# Antibody substitutions against a VOC domain protein

The target is a VOC domain-containing protein from Actinomycetota. The site consists mainly of strands and adjoining loops, with charged and hydrophobic side chains.

Target sequence: MRLRQIVIDSNDPGRLVRFWAELLGAEPVHRELGWAHVDTPGGVRMSFQPVPERKDVKNRLHLDFEADDIEAAVVRAVSLGASREGVVVTDGQGSFQVMRDPEGNEFCFVH

Starting antibody Fv: VH: EVQLVQSGAEVKKPGASVKVSCKASGYTFTRYYVYWVRQAPGQGLEWIGEIEFNNGETNFNEKFKSRATLTVDTSTSTAYLELSSLRSEDTAVYYCARLTDEPYWGQGTLVTVSS VL: DIQMTQSPSSLSASVGDRVTITCKASQNKKPVVAWFQQKPGKAPKGLIRSTNKLESGVPSRFSGSGSGTDFTLTISSLQPEDFATYYCQQYNDYISTFGQGTKVEIK

The two are predicted to dock like this:
């Protein structure tokens, strides 16, 4: 079997796909009944499924995006509608910055 | 103004193929799927399949998968449905559509299959 | 695949009546539903998207509701232009399915 896509529940897939498409340098694709997707440069599709419920708790699945310059990536993501959570943390495996997308889904920039 | 303009009516014999065109205008078509639906006389709507303009990716109703081909020509903003091995039960009005935020339908193309 | 079962298949009603049409999904995969109106010889027209959101230009007498497997289109006060066939549609992960249709006829 192979990973076909990651499906992210969203209250506004059209807005959320535009954020992710701009952040990743890819094209947003709009689909029937409010679905949307973006094909990431790494070959994994991120799909957005419309749901009525709002995000209530921290993500249990957490996406990490490799960035050559974490601070530059943070500045760009914030300009597109993301927010940073805390500060850059550096440990024995490298550095990371926790982020939240426009609907509050946590993800990281890592290096 | 979003428009989907389809090719004209077709009359075919059993065993032949038909190719219906759908020209899109008034929107950024590379960011959308084109959706194909048919309706036999007196019957309901039946989904055939969909195609993404950007990369030609397709998804089909299993009923049509072996006989239907969907293609796009991005230079002319046109999507195509080709249905092969036609039978009399394939007589229907064929629609293309964009079914996202605000649905848009083509005017329909009548395909008649008769001996 | 999720099957959509509409009921009734037809109904007769008078101008001013409240009309209710239902669709039932064969699986609870949390589908969202669109509703379409179709008049003879015409392409379908969108009424409701995302289960309960009215399409632009659609009169407020139309409303949609539902969750899980049960979805409803309601016309609060039927008008002469509302005599048509109505379809529900679900879309989940690249696969779309239509209900069989409900014909609303003048009594």

All structures and outcomes here are computed, not measured. H: and L: mark the antibody's heavy and light chains, each numbered sequentially; unprefixed residues are the target's. Each design is compared with the baseline, the best so far.

## H:Tyr32 to Asp, H:Tyr33 to Met, L:Tyr94 to Glu

What happens when these tyrosines go together? H:Tyr32 touches His30, H:Tyr33 meets Val29, Arg31 and His37, and L:Tyr94 contacts Arg4 and hydrogen-bonds to Gln5, Arg31 and Arg45.

Predicted affinity is much lower. No reliable pose emerges, and no single substitution can be blamed.

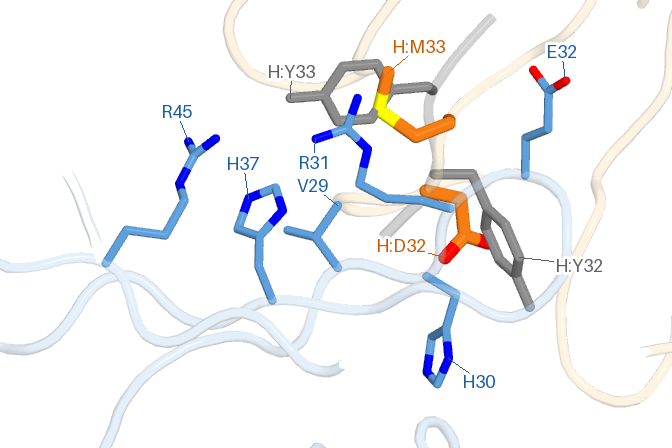
H:Tyr33 to Met and H:Tyr32 to Asp near Val29, His30, Arg31 and His37, with old side chains gray, new ones orange and target residues blue. These views use one predicted model apiece and draw its polar contacts as dashes; some don't hold up in repeat predictions, and the text doesn't count them.

## H:Tyr32 to Ser

Can serine replace the ring resting against His30?

This is a poorer predicted binder. Its placement is uncertain; the ring may help shape its loop.

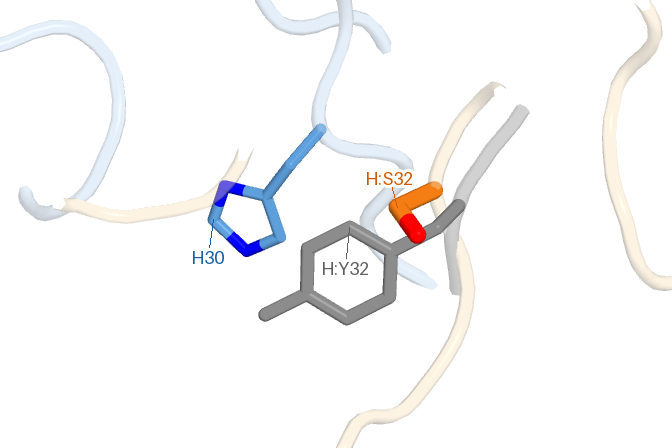
H:Tyr32 to Ser beside His30.

## L:Asp93 to Gly

What follows removal of the side chain that hydrogen-bonds to Gln5?

Predicted affinity is higher, and this becomes the baseline. The glycine backbone hydrogen-bonds to Arg31, although neighboring residues lose contacts with Arg31 and Gln49. Glycine's flexibility may let the loop settle better.

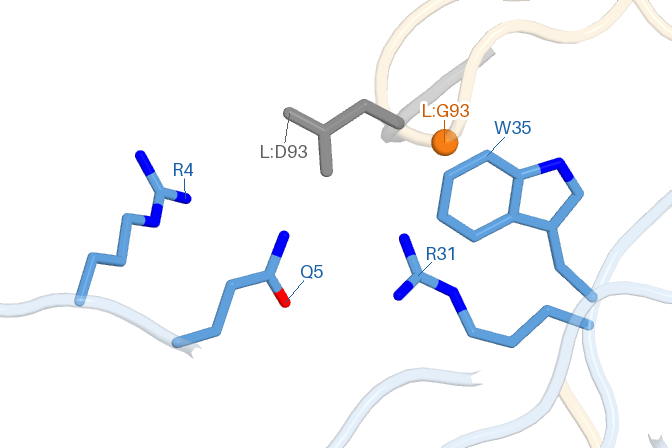
L:Asp93 to Gly near Arg4, Gln5, Arg31 and Trp35.

## H:Tyr32 to Thr, H:Glu50 to Tyr, L:Asn92 to Phe

How does this trio fare? H:Tyr32 touches His30, H:Glu50 lies near the like-charged Glu32, and L:Asn92 grazes Trp35.

The predicted loss is large. Without a dependable pose, any benefit from removing the repulsion stays hidden.

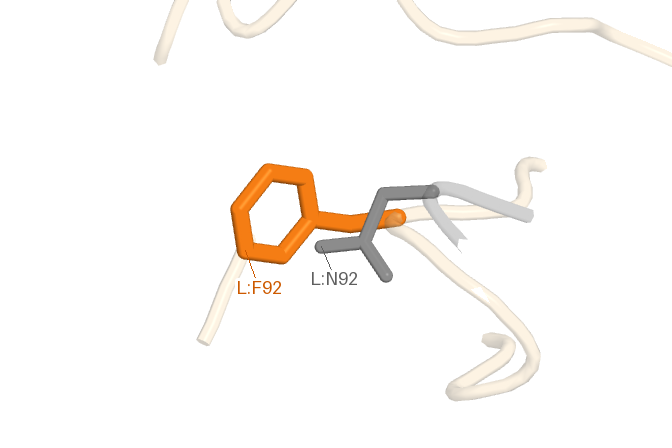
L:Asn92 to Phe laid onto the earlier design's pose, with no target residue close enough to draw.

## H:Glu57 to Asp

Does the length of the acid salt-bridged to Arg45 matter?

Predicted affinity is about the same, so the baseline stays. Aspartate scarcely reaches Arg45, and L:Tyr94 loses its Gln5 hydrogen bond, suggesting neither link is decisive.

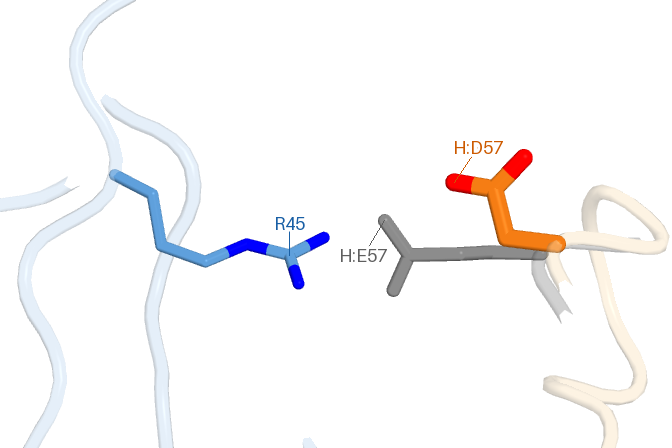
H:Glu57 to Asp beside Arg45.

## L:Tyr91 to Glu

How does an acid do where tyrosine hydrogen-bonds to Arg31 and lies against Glu32, Leu33 and Trp35?

It is expected to hurt greatly. The pose is unresolved, but a negative charge plausibly sits badly between Glu32 and hydrophobic side chains.

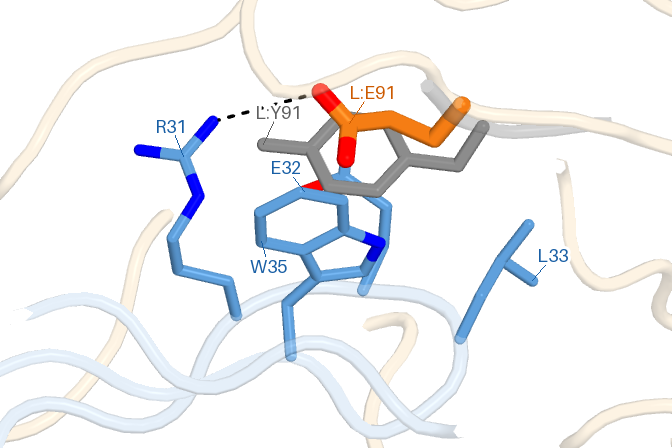
L:Tyr91 to Glu among Arg31, Glu32, Leu33 and Trp35.

## L:Tyr91 to Phe

What about removing only the hydroxyl from this tyrosine, which hydrogen-bonds to Arg31?

Predicted binding is essentially unchanged, and tyrosine stays. Phenylalanine contacts Arg31, Glu32, Leu33 and Trp35, so the hydroxyl appears dispensable.

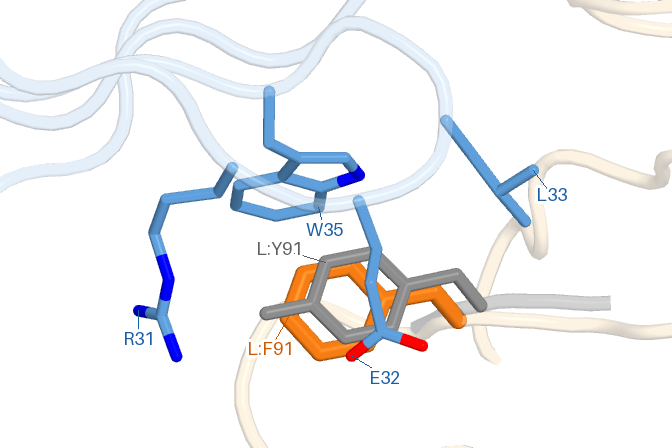
L:Tyr91 to Phe among Arg31, Glu32, Leu33 and Trp35.

## H:Arg31 to Lys

Is lysine equivalent here? The arginine salt-bridges to Glu27, touches Pro28 and shares a backbone hydrogen bond with His30.

There is no clear predicted gain or loss, and arginine remains. Lysine keeps the Pro28 and His30 contacts without the salt bridge, which therefore seems to add little.

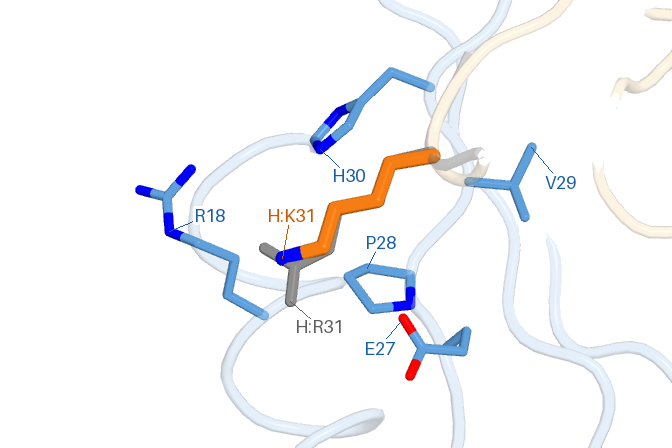
H:Arg31 to Lys near Glu27, Pro28 and His30.

## H:Thr30 to Pro

What does proline do at a position with no steady target contact?

The design is predicted to bind far more weakly. It has no trustworthy pose; proline may distort the backbone next to H:Arg31.

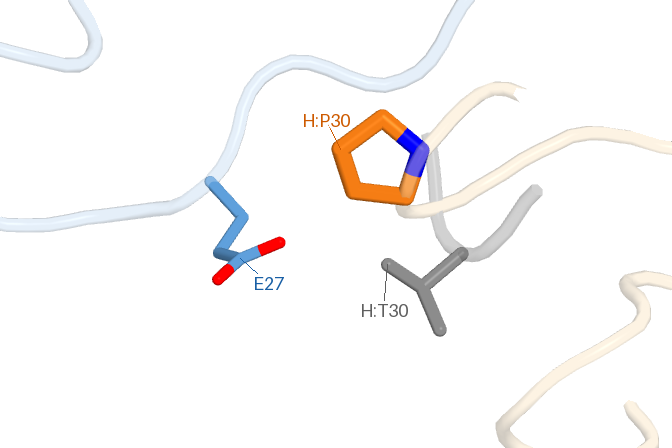
H:Thr30 to Pro near Glu27.

## H:Tyr32 to Trp

How does a larger ring compare with tyrosine against His30?

It makes a much poorer predicted binder, with uncertain placement. Since serine also loses, the position may need tyrosine's particular shape.

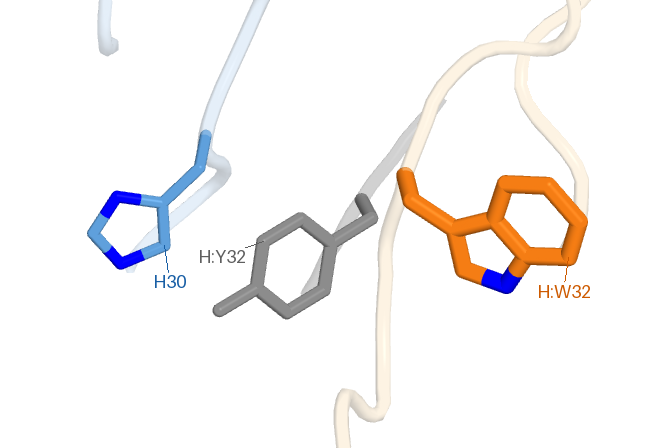
H:Tyr32 to Trp beside His30.

## H:Thr100 to Ser

Does this threonine, which touches His30, need its methyl group?

Predicted affinity holds level, leaving the baseline in place. Serine contacts both His30 and Arg31, so either small polar residue seems to fit.

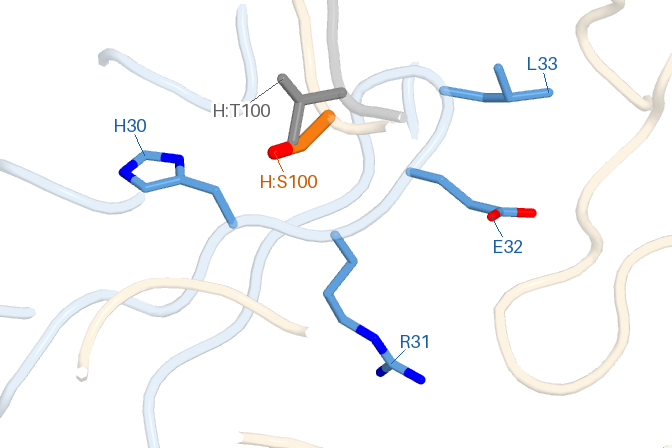
H:Thr100 to Ser near His30 and Arg31.

## H:Arg31 to Trp, L:Lys53 to Arg, L:Ser96 to Arg

What do bulkier residues do here? H:Arg31 engages Glu27, Pro28 and His30, L:Lys53 brushes Asn11, and L:Ser96 hydrogen-bonds to Glu32.

Together they bring a large predicted loss. Crowding is possible, but no credible pose is available to locate it.

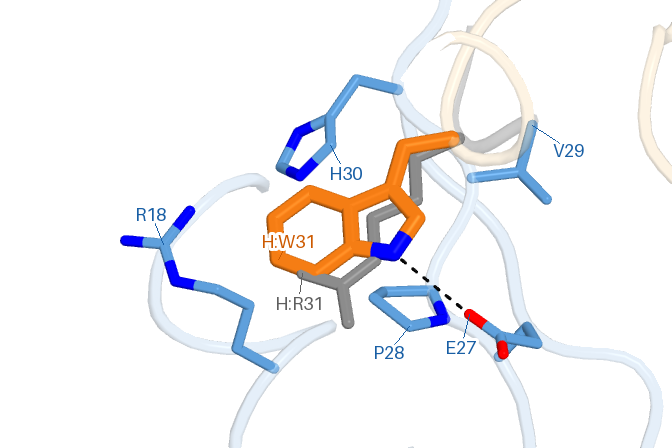
H:Arg31 to Trp near Glu27, Pro28 and His30.

## H:Leu99 to Tyr

How does a ring fare where leucine touches Glu32 and shares a backbone hydrogen bond with Leu33?

It is predicted to bind more tightly and becomes the baseline. Tyrosine lies against both residues, perhaps covering them more fully. H:Trp47 gains contact with Glu32 and L:Lys53 hydrogen-bonds to the Asn11 backbone, while H:Tyr35 and L:Ser96 lose hydrogen bonds to Glu32.

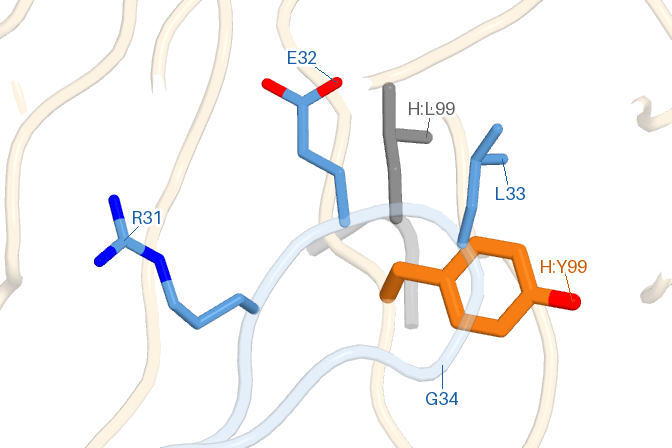
H:Leu99 to Tyr near Arg31, Glu32, Leu33 and Gly34.

## H:Asn59 to Pro, L:Gly93 to Ala, L:Tyr94 to Ile

What comes of changing these together? H:Asn59 skims Arg31, L:Gly93 hydrogen-bonds to it through the backbone, and L:Tyr94 touches Arg4.

Predicted affinity is far lower. Proline still skims Arg31, alanine trades the hydrogen bond for contact with Trp35, and isoleucine finds no steady partner. H:Glu52 gains a salt bridge to Arg31 as H:Glu57 loses its own to Arg45. Altered loop shapes may be responsible, but the effects cannot be separated.

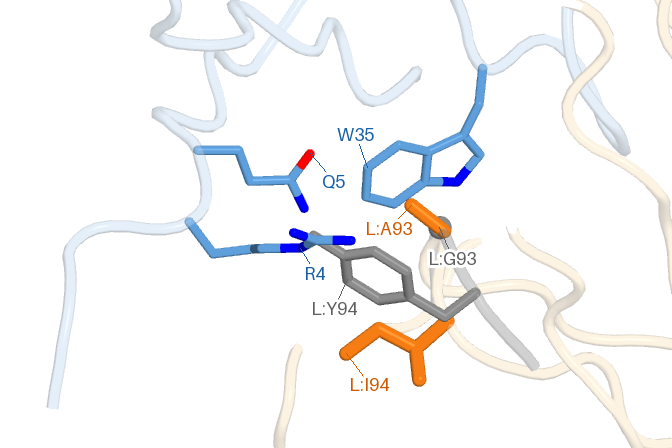
L:Gly93 to Ala and L:Tyr94 to Ile near Arg4, Gln5 and Trp35.

## H:Tyr32 to Ser on the current baseline

How does serine fare now that the tyrosine only grazes His30?

It is again expected to hurt. Serine does contact His30, so the contacts do not explain the loss.

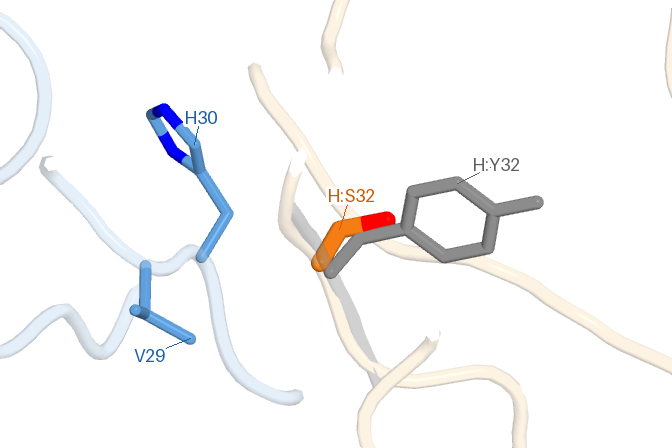
H:Tyr32 to Ser near Val29 and His30.

## L:Gln89 to Ile, L:Tyr91 to Thr, L:Tyr94 to Ser

What if this loop is reworked? L:Gln89 hydrogen-bonds to Glu32 and touches Leu33, L:Tyr91 spans Arg31, Glu32, Leu33 and Trp35, and L:Tyr94 meets Arg4.

Predicted affinity hardly moves, and the baseline stands. Isoleucine and threonine contact Leu33, while threonine, the serine backbone and H:Tyr35 hydrogen-bond to Glu32. These bonds may offset lost contacts, including those between H:Trp47 and Glu32.

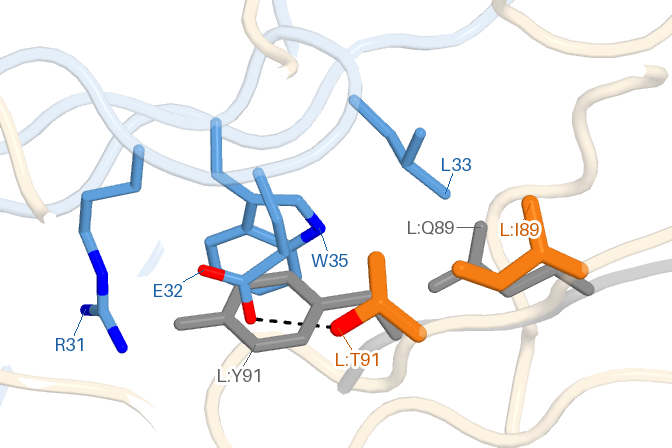
L:Tyr91 to Thr and L:Gln89 to Ile near Arg31, Glu32, Leu33 and Trp35.

## H:Asn54 to Gly, L:Lys30 to Val, L:Ser50 to Phe

What happens at these lightly engaged positions? H:Asn54 has no steady contact, L:Lys30 brushes Gln49, and L:Ser50 just reaches Pro50 and Pro52.

The result is a better predicted binder and the new baseline. Phenylalanine nestles against Pro13, Gly34 and Pro50; glycine and valine have no steady contacts. L:Pro31 and L:Val32 now meet Val51, and H:Arg31 salt-bridges to Asp39. Added hydrophobic contact is a plausible cause, though no substitution is tested alone.

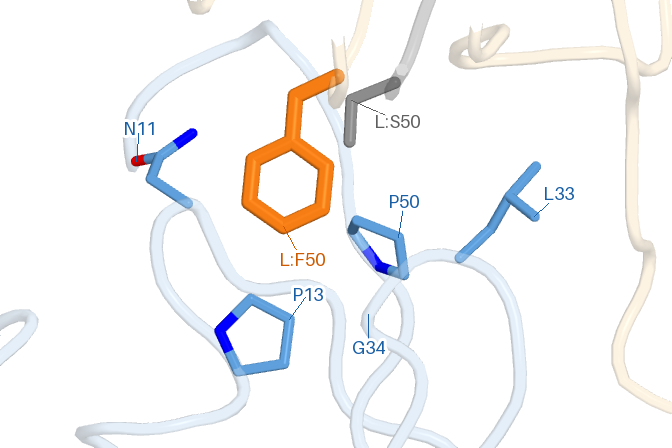
L:Ser50 to Phe near Pro13, Gly34 and Pro50.

## H:Asp101 to Glu

What does lengthening an acid with no steady target contact do?

Predicted binding is much the same, so aspartate stays. Glutamate forms a salt bridge with Arg18, perhaps too exposed to contribute much.

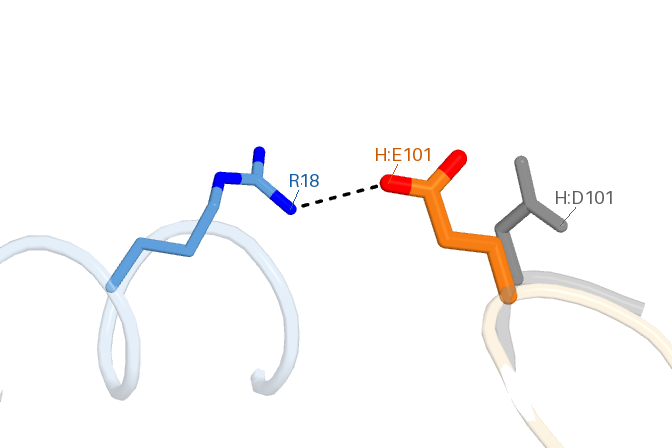
H:Asp101 to Glu beside Arg18.

## What this target wants from a binder

The best design carries L:Asp93 to Gly, H:Leu99 to Tyr, H:Asn54 to Gly, L:Lys30 to Val and L:Ser50 to Phe. It is predicted to bind far more tightly than the start, with a moderately confident interface.

Final sequence: VH: EVQLVQSGAEVKKPGASVKVSCKASGYTFTRYYVYWVRQAPGQGLEWIGEIEFGNGETNFNEKFKSRATLTVDTSTSTAYLELSSLRSEDTAVYYCARYTDEPYWGQGTLVTVSS VL: DIQMTQSPSSLSASVGDRVTITCKASQNKVPVVAWFQQKPGKAPKGLIRFTNKLESGVPSRFSGSGSGTDFTLTISSLQPEDFATYYCQQYNGYISTFGQGTKVEIK

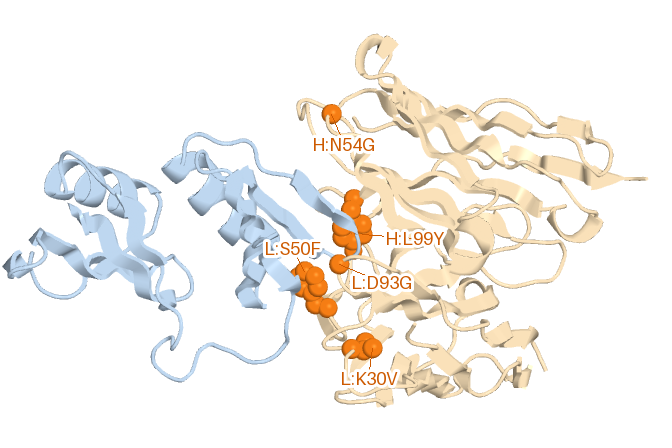
The final complex, with the target pale blue, the binder pale orange and side chains that differ from the start as orange spheres.

The modelled interface centers on the target's Val29 to Trp35. The predictions favor tyrosine at H:99 against Arg31 through Gly34, and glycine at L:93, its backbone bonded to Arg31. At L:91, tyrosine or phenylalanine covers Glu32, Leu33 and Trp35, though threonine is tolerated with accompanying substitutions. H:Tyr33 covers Val29, Arg31 and His37, while H:Trp47 and L:Gln89 hydrogen-bond to Glu32. A ring at L:50 appears to suit Pro13 and Pro50, with support only from a combined design.

H:Glu52 and H:Glu57 pair with Arg45, but gaining or losing a salt bridge at H:57, H:31 or H:101 changes predicted affinity little. The predictions favor keeping H:Tyr32 rather than serine or tryptophan, and avoiding proline at H:30 and glutamate at L:91.